Scientist: The target is a copper-binding protein from Burkholderiales. Its site spans several strands and neighboring loops, and the binder is an antibody Fv, numbered sequentially along each chain.

Target: MTEDLAEGEIRRIDASTGRVTIRHGVIKSLDMPPMTMVFHAAEPGLLSGLKVGDKVRFAAEQQQGKFIVTRIVSMP

Starting Fv: VH: EVQLVESGGGLVQPGGSLRLSCAASGFTISDYPMHWVRQAPGKGLEWVAEFLPDDDVAYYADSVKGRFTISADTSKNTAYLQMNSLRAEDTAVYYCAREFSFELRGMIMSYLDYWGQGTLVTVSS VL: DIQMTQSPSSLSASVGDRVTITCRASQSISGNLAWYQQKPGKAPKLLIYSASRLQSGVPSRFSGSRSGTDFTLTISSLQPEDFATYYCQQSGGDPWTFGQGTKVEIK

This is the structural model for those sequences.
Amino acid sequence: MTEDLAEGEIRRIDASTGRVTIRHGVIKSLDMPPMTMVFHAAEPGLLSGLKVGDKVRFAAEQQQGKFIVTRIVSMP
Amino acid sequence: EVQLVESGGGLVQPGGSLRLSCAASGFTISDYPMHWVRQAPGKGLEWVAEFLPDDDVAYYADSVKGRFTISADTSKNTAYLQMNSLRAEDTAVYYCAREFSFELRGMIMSYLDYWGQGTLVTVSS
Amino acid sequence: DIQMTQSPSSLSASVGDRVTITCRASQSISGNLAWYQQKPGKAPKLLIYSASRLQSGVPSRFSGSRSGTDFTLTISSLQPEDFATYYCQQSGGDPWTFGQGTKVEIK
Repeated sequence: MTEDLAEGEIRRIDASTGRVTIRHGVIKSLDMPPMTMVFHAAEPGLLSGLKVGDKVRFAAEQQQGKFIVTRIVSMP
Repeated sequence: EVQLVESGGGLVQPGGSLRLSCAASGFTISDYPMHWVRQAPGKGLEWVAEFLPDDDVAYYADSVKGRFTISADTSKNTAYLQMNSLRAEDTAVYYCAREFSFELRGMIMSYLDYWGQGTLVTVSS
Repeated sequence: DIQMTQSPSSLSASVGDRVTITCRASQSISGNLAWYQQKPGKAPKLLIYSASRLQSGVPSRFSGSRSGTDFTLTISSLQPEDFATYYCQQSGGDPWTFGQGTKVEIK
């Protein structure tokens, strides 16, 4: 597999603070079961064009007690 | 005080339609996800649908997808469940319920803190 | 779907008894587990949220605990008003699912 993306659905977006709440499936890279988590976008603008209800694939990592989304794309 | 009152249940033939209402008081419906949960006579609870009124986003159980539509009218502080193409297996008491959630160490903890009294839908020939 | 298996399906108990009901999730839901009480002809009522937190207005004889994917509702001293059906419900994964219920009956 070229990339080990998690899947989820956007539950909340706060673009002004770069936070996104995702109701996600398993996140293998974090050994994380399905749950709803708050993530911080790694870069400004990463959340552009996303809306609540979007199904997404995303990459996440944990840095200093925060969960960071490094890549996120909507799925049709 | 928080109250939810369902109405619109009744007897309907298979293939028919009903619209259920869930009138809310004591809170603003657009601030909370709203759910419908049903209970067939003598059976357990089954989640049916969730609606995020502020975002106008809905989710459905596979058993009702394509047949049921959840919505809300924020000016009336009321949620609705439009049920089309009804089947005998849809016979149940339908409850509306409010979702409350909070963040705990980044995780969102969610549950249904208030429920209405339910309205009975009977689908029979 | 995440299956929630409750046990027992029913039990008979006397006023004053300690009652324990268990619920097992088919996969991790972390602590995203609620307990509801339902009396005949009435809507479910929230008792416990987040596995172990007592809802406001619920008597302290009710408590919840978790060990991994096993969850327990305990009634320390059963009262006449506690004869009801109890449901667990997970909100950790899609769709939300309920256990099949545990009916607590008077002996």

How do they meet?

Colleague: All structures and binding effects here come from computer modelling, not measurement. Heavy Glu50, Glu99 and Glu103 pair with target arginines, while heavy Gly106 and Ile108 form backbone hydrogen bonds with a target strand. The light chain lies near target Pro33, Met35 and Arg23. Each mutant is built on the best design so far, the reference, and compared with it.

Scientist: What do heavy Glu50Gln, Val57Thr and Glu103Leu do?

Colleague: Computed binding goes down sharply. In the reference, Glu50 forms salt bridges with target Arg11 and Arg23, Glu103 pairs with target Arg19, and Val57 rests against target Val52 and Gly53. The mutant cannot be placed reliably, so lost charge pairing is only a likely cause.

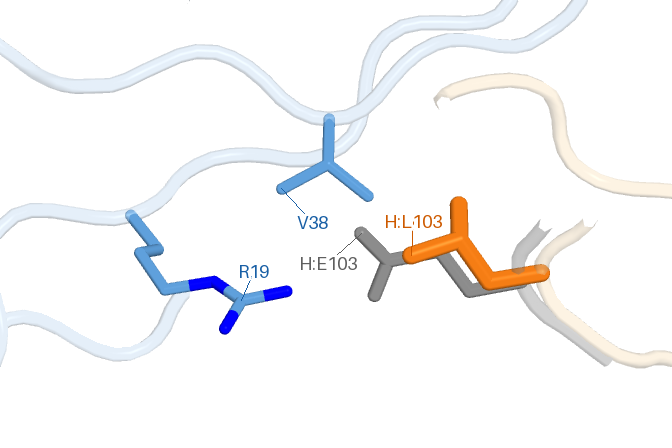
Heavy Glu103Leu is overlaid on the reference pose, old side chain gray and new orange, with target Arg19 and Val38 in blue. The close-ups each come from a single predicted structure, whose polar contacts are dashed; the discussion ignores those that don't recur across predictions.

Scientist: And light Asp94Asn?

Colleague: It is predicted to bind more tightly and becomes the reference. Aspartate forms a salt bridge with target Arg23 but sits near the negative target Glu9. Neutral asparagine still lies against Arg23, so relief from repulsion probably outweighs the lost bridge.

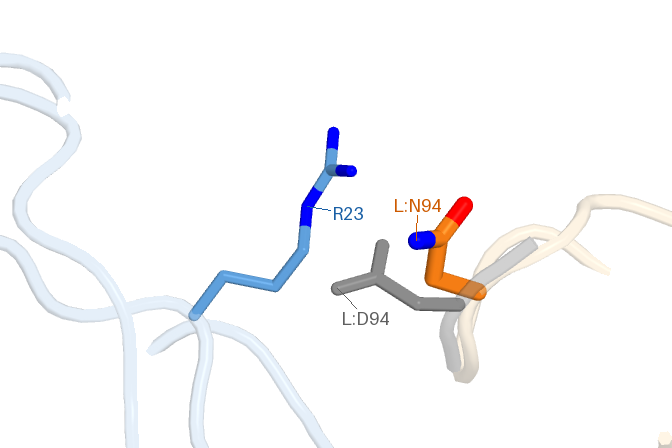
Light Asp94Asn appears beside target Arg23.

Scientist: What about heavy Met107Ile with Ser110Gln, both in CDR-H3?

Colleague: The pair is predicted to destabilize the complex greatly. Met107 nestles against target Met35 and Met37, whereas Ser110 has no lasting contact. Branched isoleucine may fit less well than flexible methionine, but there is no dependable structure to check.

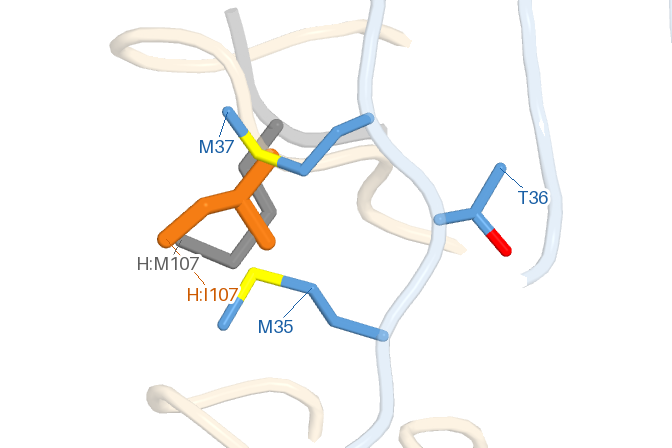
Heavy Met107Ile is overlaid on the reference pose near target Met35, Thr36 and Met37.

Scientist: How do light Ser30Ala and Gly92Ala fare?

Colleague: Computed binding hardly moves, and the reference stays. Position 30 loses its faint contact with target Pro33 and Met35, while position 92 grazes target Pro34 and Met35 either way.

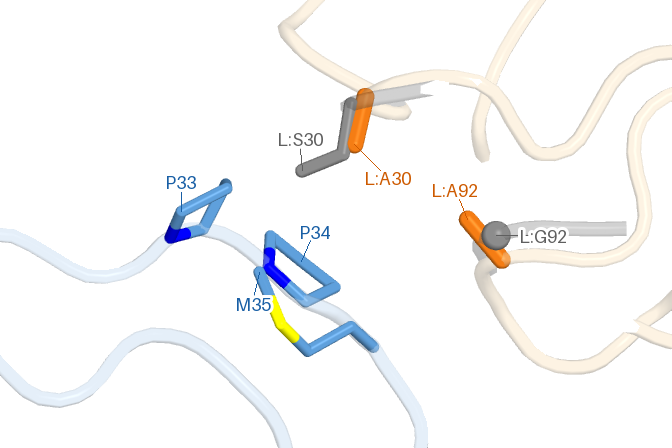
Light Gly92Ala and Ser30Ala are shown with target Pro33, Pro34 and Met35.

Scientist: And heavy Leu52Ile with Gly106Ser?

Colleague: This mutant is predicted to bind far more weakly. Ile52 still meets target Arg11, and Ser106 keeps the backbone bond to target Val38 while adding contact with target Phe67. At target Val52, heavy Asp55 trades packing for a hydrogen bond and heavy Asp54 gains contact. These changes do not explain the drop.

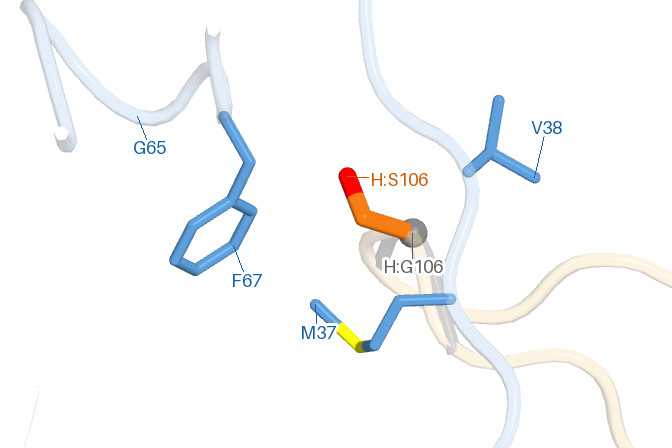
Heavy Gly106Ser appears with target Met37, Val38, Gly65 and Phe67.

Scientist: What happens with heavy Val57Gly and Glu99Trp, plus light Asn94Asp?

Colleague: Computed binding goes down steeply, with no trustworthy pose. Glycine removes the side chain lying against target Val52 and Gly53, tryptophan puts bulk near target Arg11, and aspartate restores the charge near target Glu9. Any of these could contribute.

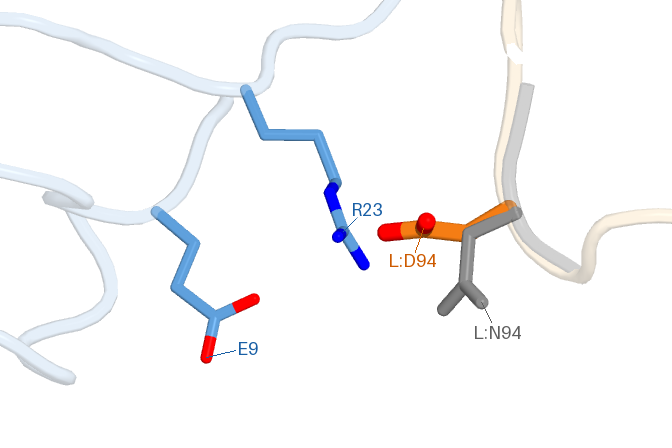
Light Asn94Asp is overlaid on the reference pose beside target Glu9 and Arg23.

Scientist: And heavy Ala58Ser alone?

Colleague: Predicted binding is essentially unchanged, so alanine stays. Neither residue at this CDR-H2 position holds a contact with the target.

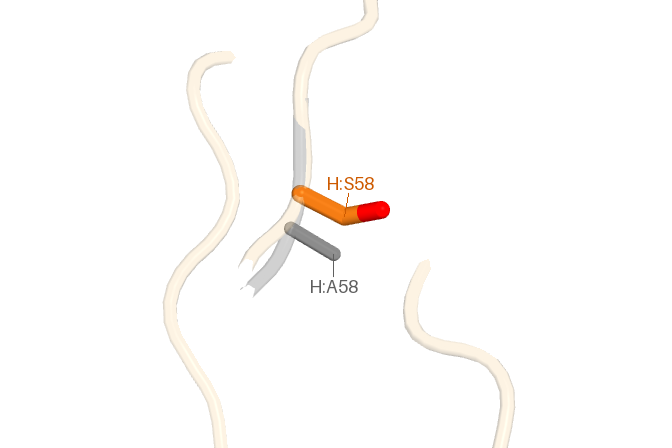
Heavy Ala58Ser is shown with no target residue close enough to draw.

Scientist: What of heavy Glu50Asn and Ile108Leu with light Ser28Asp?

Colleague: They are predicted to destabilize the complex severely, leaving its geometry uncertain. Asparagine cannot reproduce the Glu50 salt bridges, and leucine reshapes a side chain fitted against target Thr21, Thr36 and Val38. Light position 28, beside target Pro33, also gains a charge that target Asp31 might repel.

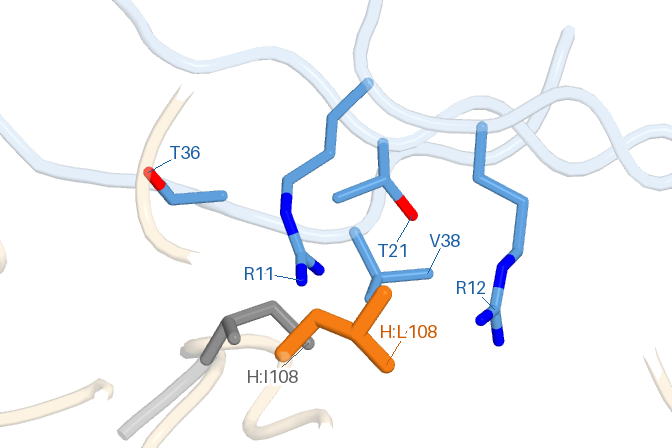
Heavy Ile108Leu appears among target Arg11, Arg12, Thr21, Thr36 and Val38.

Scientist: How about heavy Asp55Ile, Arg105Tyr and Ile108Ala?

Colleague: Computed binding goes far down. In the reference, Asp55 touches target Val52 and Arg105 only brushes target Met37. Alanine would give up much of the nonpolar contact that Ile108 makes, a plausible cost, though the mutations are not separated and the new contacts are unresolved.

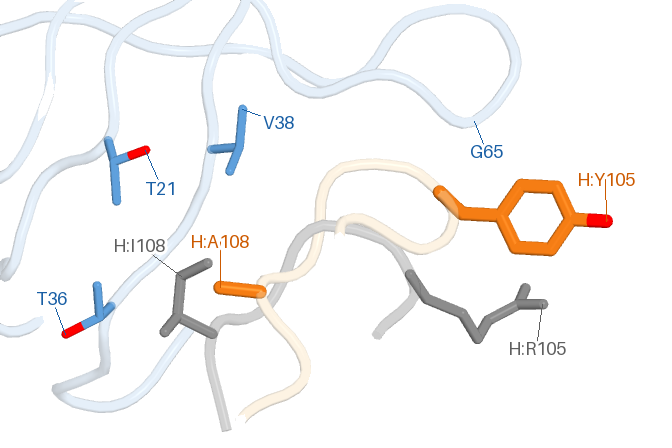
Heavy Ile108Ala and Arg105Tyr are shown with target Thr21, Thr36, Val38 and Gly65.

Scientist: And heavy Glu99Arg with light Gly92Ala?

Colleague: The mutant is predicted to bind much more weakly and has no reliable pose. Light Gly92Ala, near target Pro34, is tolerated alongside Ser30Ala, so suspicion falls on heavy Glu99Arg, which would put a positive charge near target Arg11.

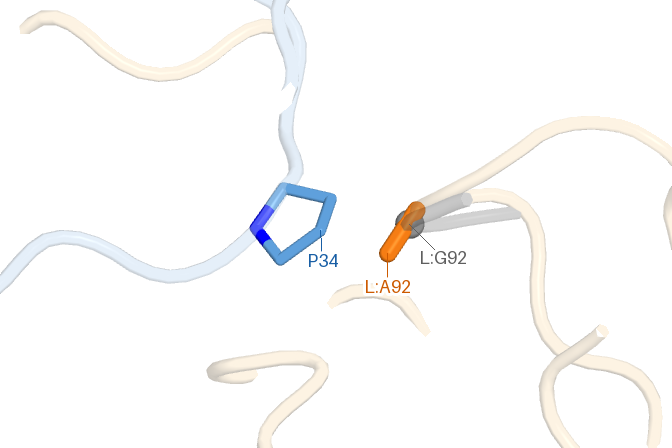
Light Gly92Ala is overlaid on the reference pose near target Pro34.

Scientist: What do heavy Leu52Tyr and Asp55Ala do with light Ser28Arg?

Colleague: They are predicted to stabilize the complex, and all three enter the reference. Light Arg28 keeps serine's contact with target Pro33 and reaches target Asp31, forming a salt bridge and a hydrogen bond to its backbone. Heavy Tyr52 adds a hydrogen bond to target Arg11, heavy Ala55 still touches target Val52, and light Ser30 settles against target Met35. The new charge pair is an appealing explanation, but this mutant does not isolate it.

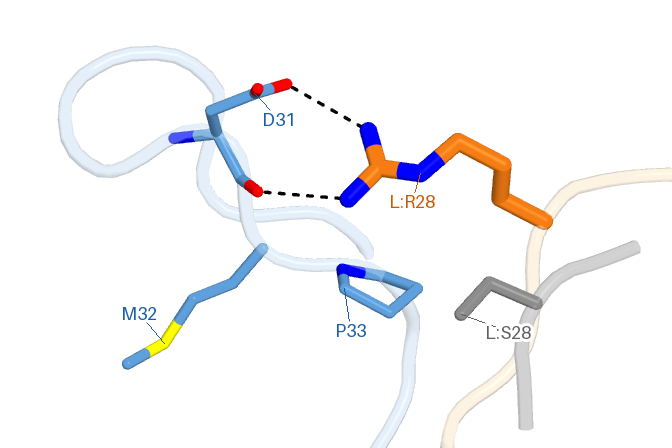
Light Ser28Arg appears beside target Asp31, Met32 and Pro33.

Scientist: And heavy Ala55Asp with Ser110Gln?

Colleague: Computed binding stays about level, so neither is kept. Asp55 gains a salt bridge to target Arg11, Gln110 skims target Thr36, and heavy Tyr59 and light Asn94 hydrogen-bond to target Glu9 and Arg23, respectively. However, heavy Tyr52 loses its hydrogen bond and heavy Val57 leaves target Gly53, so gains and losses may cancel.

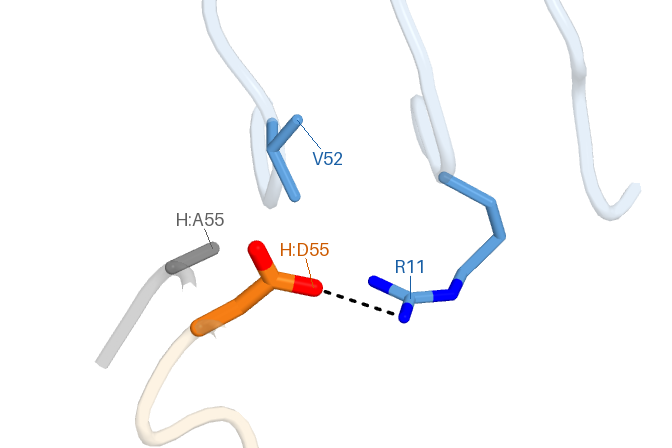
Heavy Ala55Asp is shown with target Arg11 and Val52.

Scientist: What about heavy Val57Tyr with light Gly92Leu and Asn94Gln?

Colleague: They are predicted to destabilize the complex greatly. In the reference, Val57 lies against target Val52 and Gly53, Gly92 bonds to the backbone of target Met35, and Asn94 meets target Arg23. Every replacement is larger, suggesting crowding, although no credible pose confirms it.

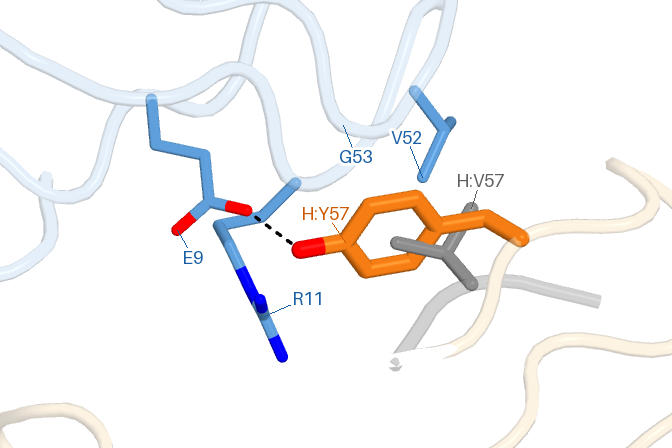
Heavy Val57Tyr appears with target Glu9, Arg11, Val52 and Gly53.

Scientist: How do light Arg28Ser and Gly92Ala fare?

Colleague: Computed binding goes down sharply. Ser28 retains contact with target Pro33 but loses target Asp31 entirely. Ala92 lacks glycine's backbone bond to target Met35, and light Ser30 also slips off that methionine. The light chain's hold on this stretch appears to loosen.

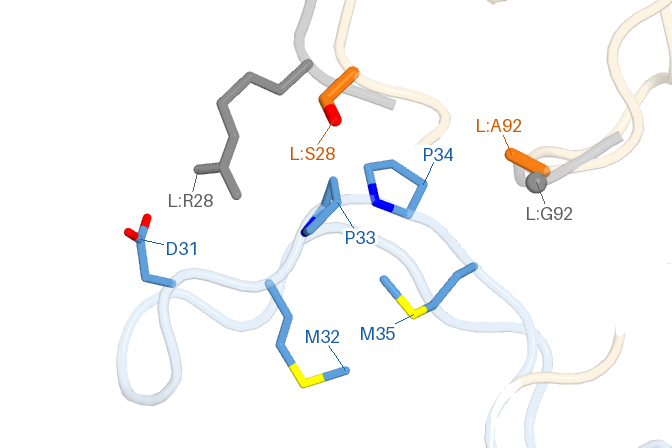
Light Arg28Ser and Gly92Ala are shown along target Asp31 through Met35.

Scientist: And heavy Tyr52Leu with light Arg28Ser and Ser30Ala?

Colleague: Predicted binding is about the same, and the reference stands. Tyrosine's hydrogen bond to target Arg11 and arginine's links to target Asp31 disappear, and Ala30 scarcely reaches target Met35. The contacts do not explain why these losses are tolerated.

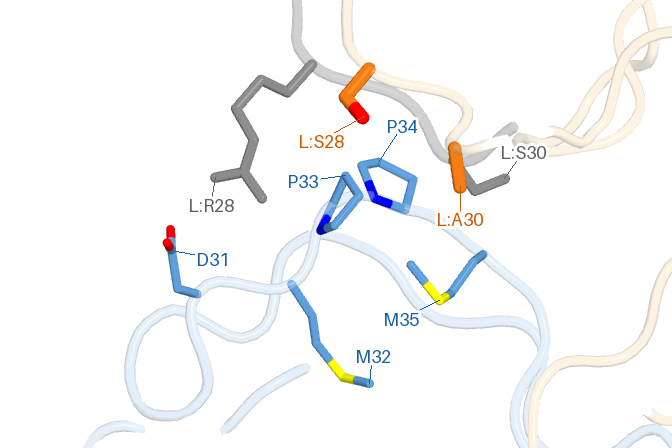
Light Arg28Ser and Ser30Ala are shown along target Asp31 through Met35.

Scientist: What about heavy Tyr52Leu with light Gly92Ala?

Colleague: Computed binding goes up, making this the reference. Leu52 lies against target Arg11 without tyrosine's hydrogen bond, while Ala92 loses the backbone bond to target Met35 and light Ser30 loses its packing there. These contacts do not account for the gain. Leucine may simply suit position 52 better, which would also fit the preceding mutant, but neither mutation is isolated.

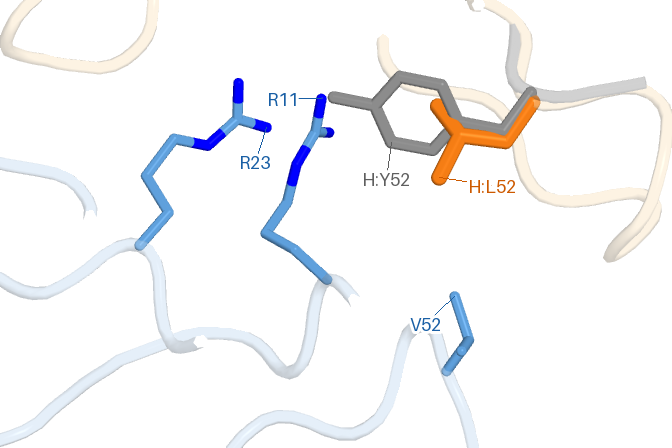
Heavy Tyr52Leu appears with target Arg11, Arg23 and Val52.

Scientist: And heavy Ser110Gln with light Arg28Ser?

Colleague: This mutant is predicted to bind far more weakly. Gln110 gains a hydrogen bond to target Thr36 where serine has no steady partner, but Ser28 gives up the salt bridge to target Asp31.

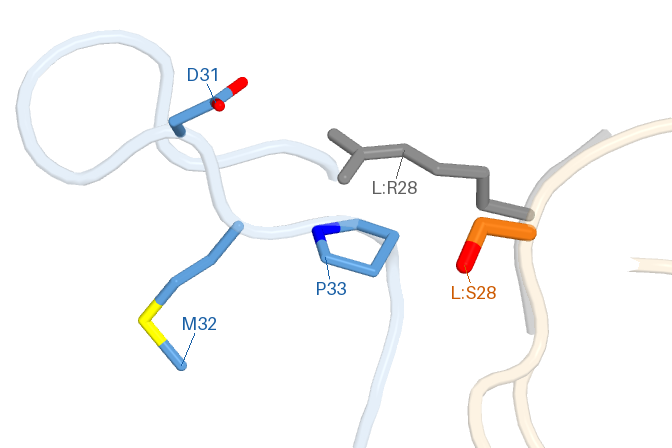
Light Arg28Ser is shown beside target Asp31, Met32 and Pro33.

Scientist: What does light Arg28Ser do alone?

Colleague: Computed binding goes down, so arginine stays. Contact with target Pro33 survives, pointing to the lost Asp31 salt bridge as the cause. The drop is smaller than with heavy Ser110Gln included, suggesting that glutamine adds a cost in this setting despite its hydrogen bond.

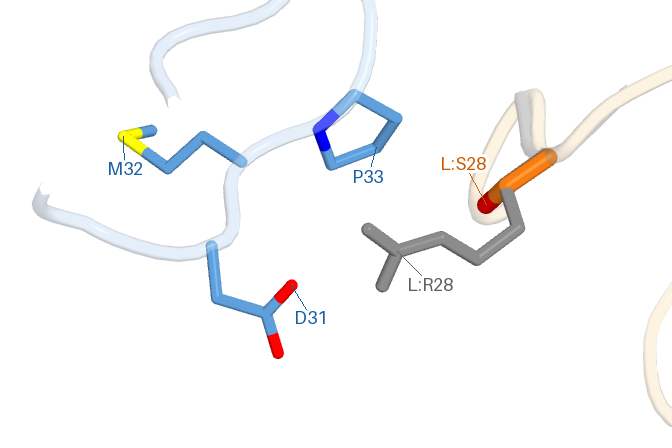
Light Arg28Ser appears with target Asp31, Met32 and Pro33.

Scientist: Which design comes out best overall?

Colleague: The one carrying heavy Asp55Ala and light Ser28Arg, Gly92Ala and Asp94Asn, with heavy position 52 back at leucine. It is predicted to bind far more tightly than the start, and its interface is modelled with confidence.

Final Fv: VH: EVQLVESGGGLVQPGGSLRLSCAASGFTISDYPMHWVRQAPGKGLEWVAEFLPDADVAYYADSVKGRFTISADTSKNTAYLQMNSLRAEDTAVYYCAREFSFELRGMIMSYLDYWGQGTLVTVSS VL: DIQMTQSPSSLSASVGDRVTITCRASQRISGNLAWYQQKPGKAPKLLIYSASRLQSGVPSRFSGSRSGTDFTLTISSLQPEDFATYYCQQSAGNPWTFGQGTKVEIK

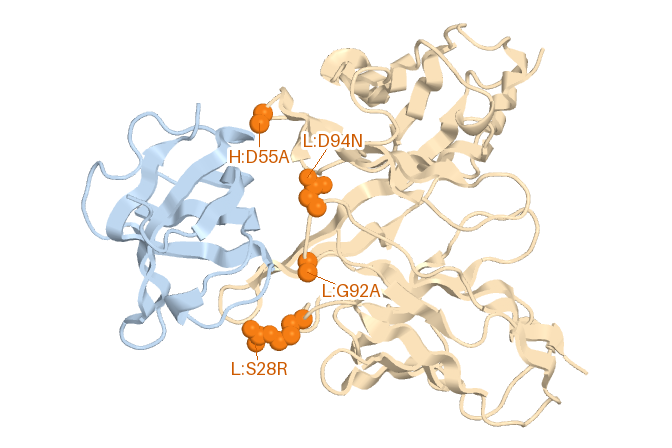
The whole final complex shows the target in pale blue and the binder in pale orange, with side chains that differ from the start as orange spheres.

Scientist: So what does this target want from a binder?

Colleague: The predictions favor matching charge locally: acidic heavy Glu50, Glu99 and Glu103 facing target Arg11, Arg19 and Arg23, positive light Arg28 facing target Asp31, and neutral light Asn94 where target Glu9 adjoins Arg23. They also favor heavy Gly106 and Ile108 bonding along the target strand, with nonpolar heavy Leu52, Val57, Met107 and Ile108 supplying packing, and a small residue at light position 92.

They disfavor neutralizing or reversing those heavy-chain glutamates, reshaping heavy positions 106 to 108, or adding bulk at heavy 57 and light 92, though these warnings all rest on combined mutations. An extra modelled hydrogen bond is not, on its own, a sign of tighter predicted binding.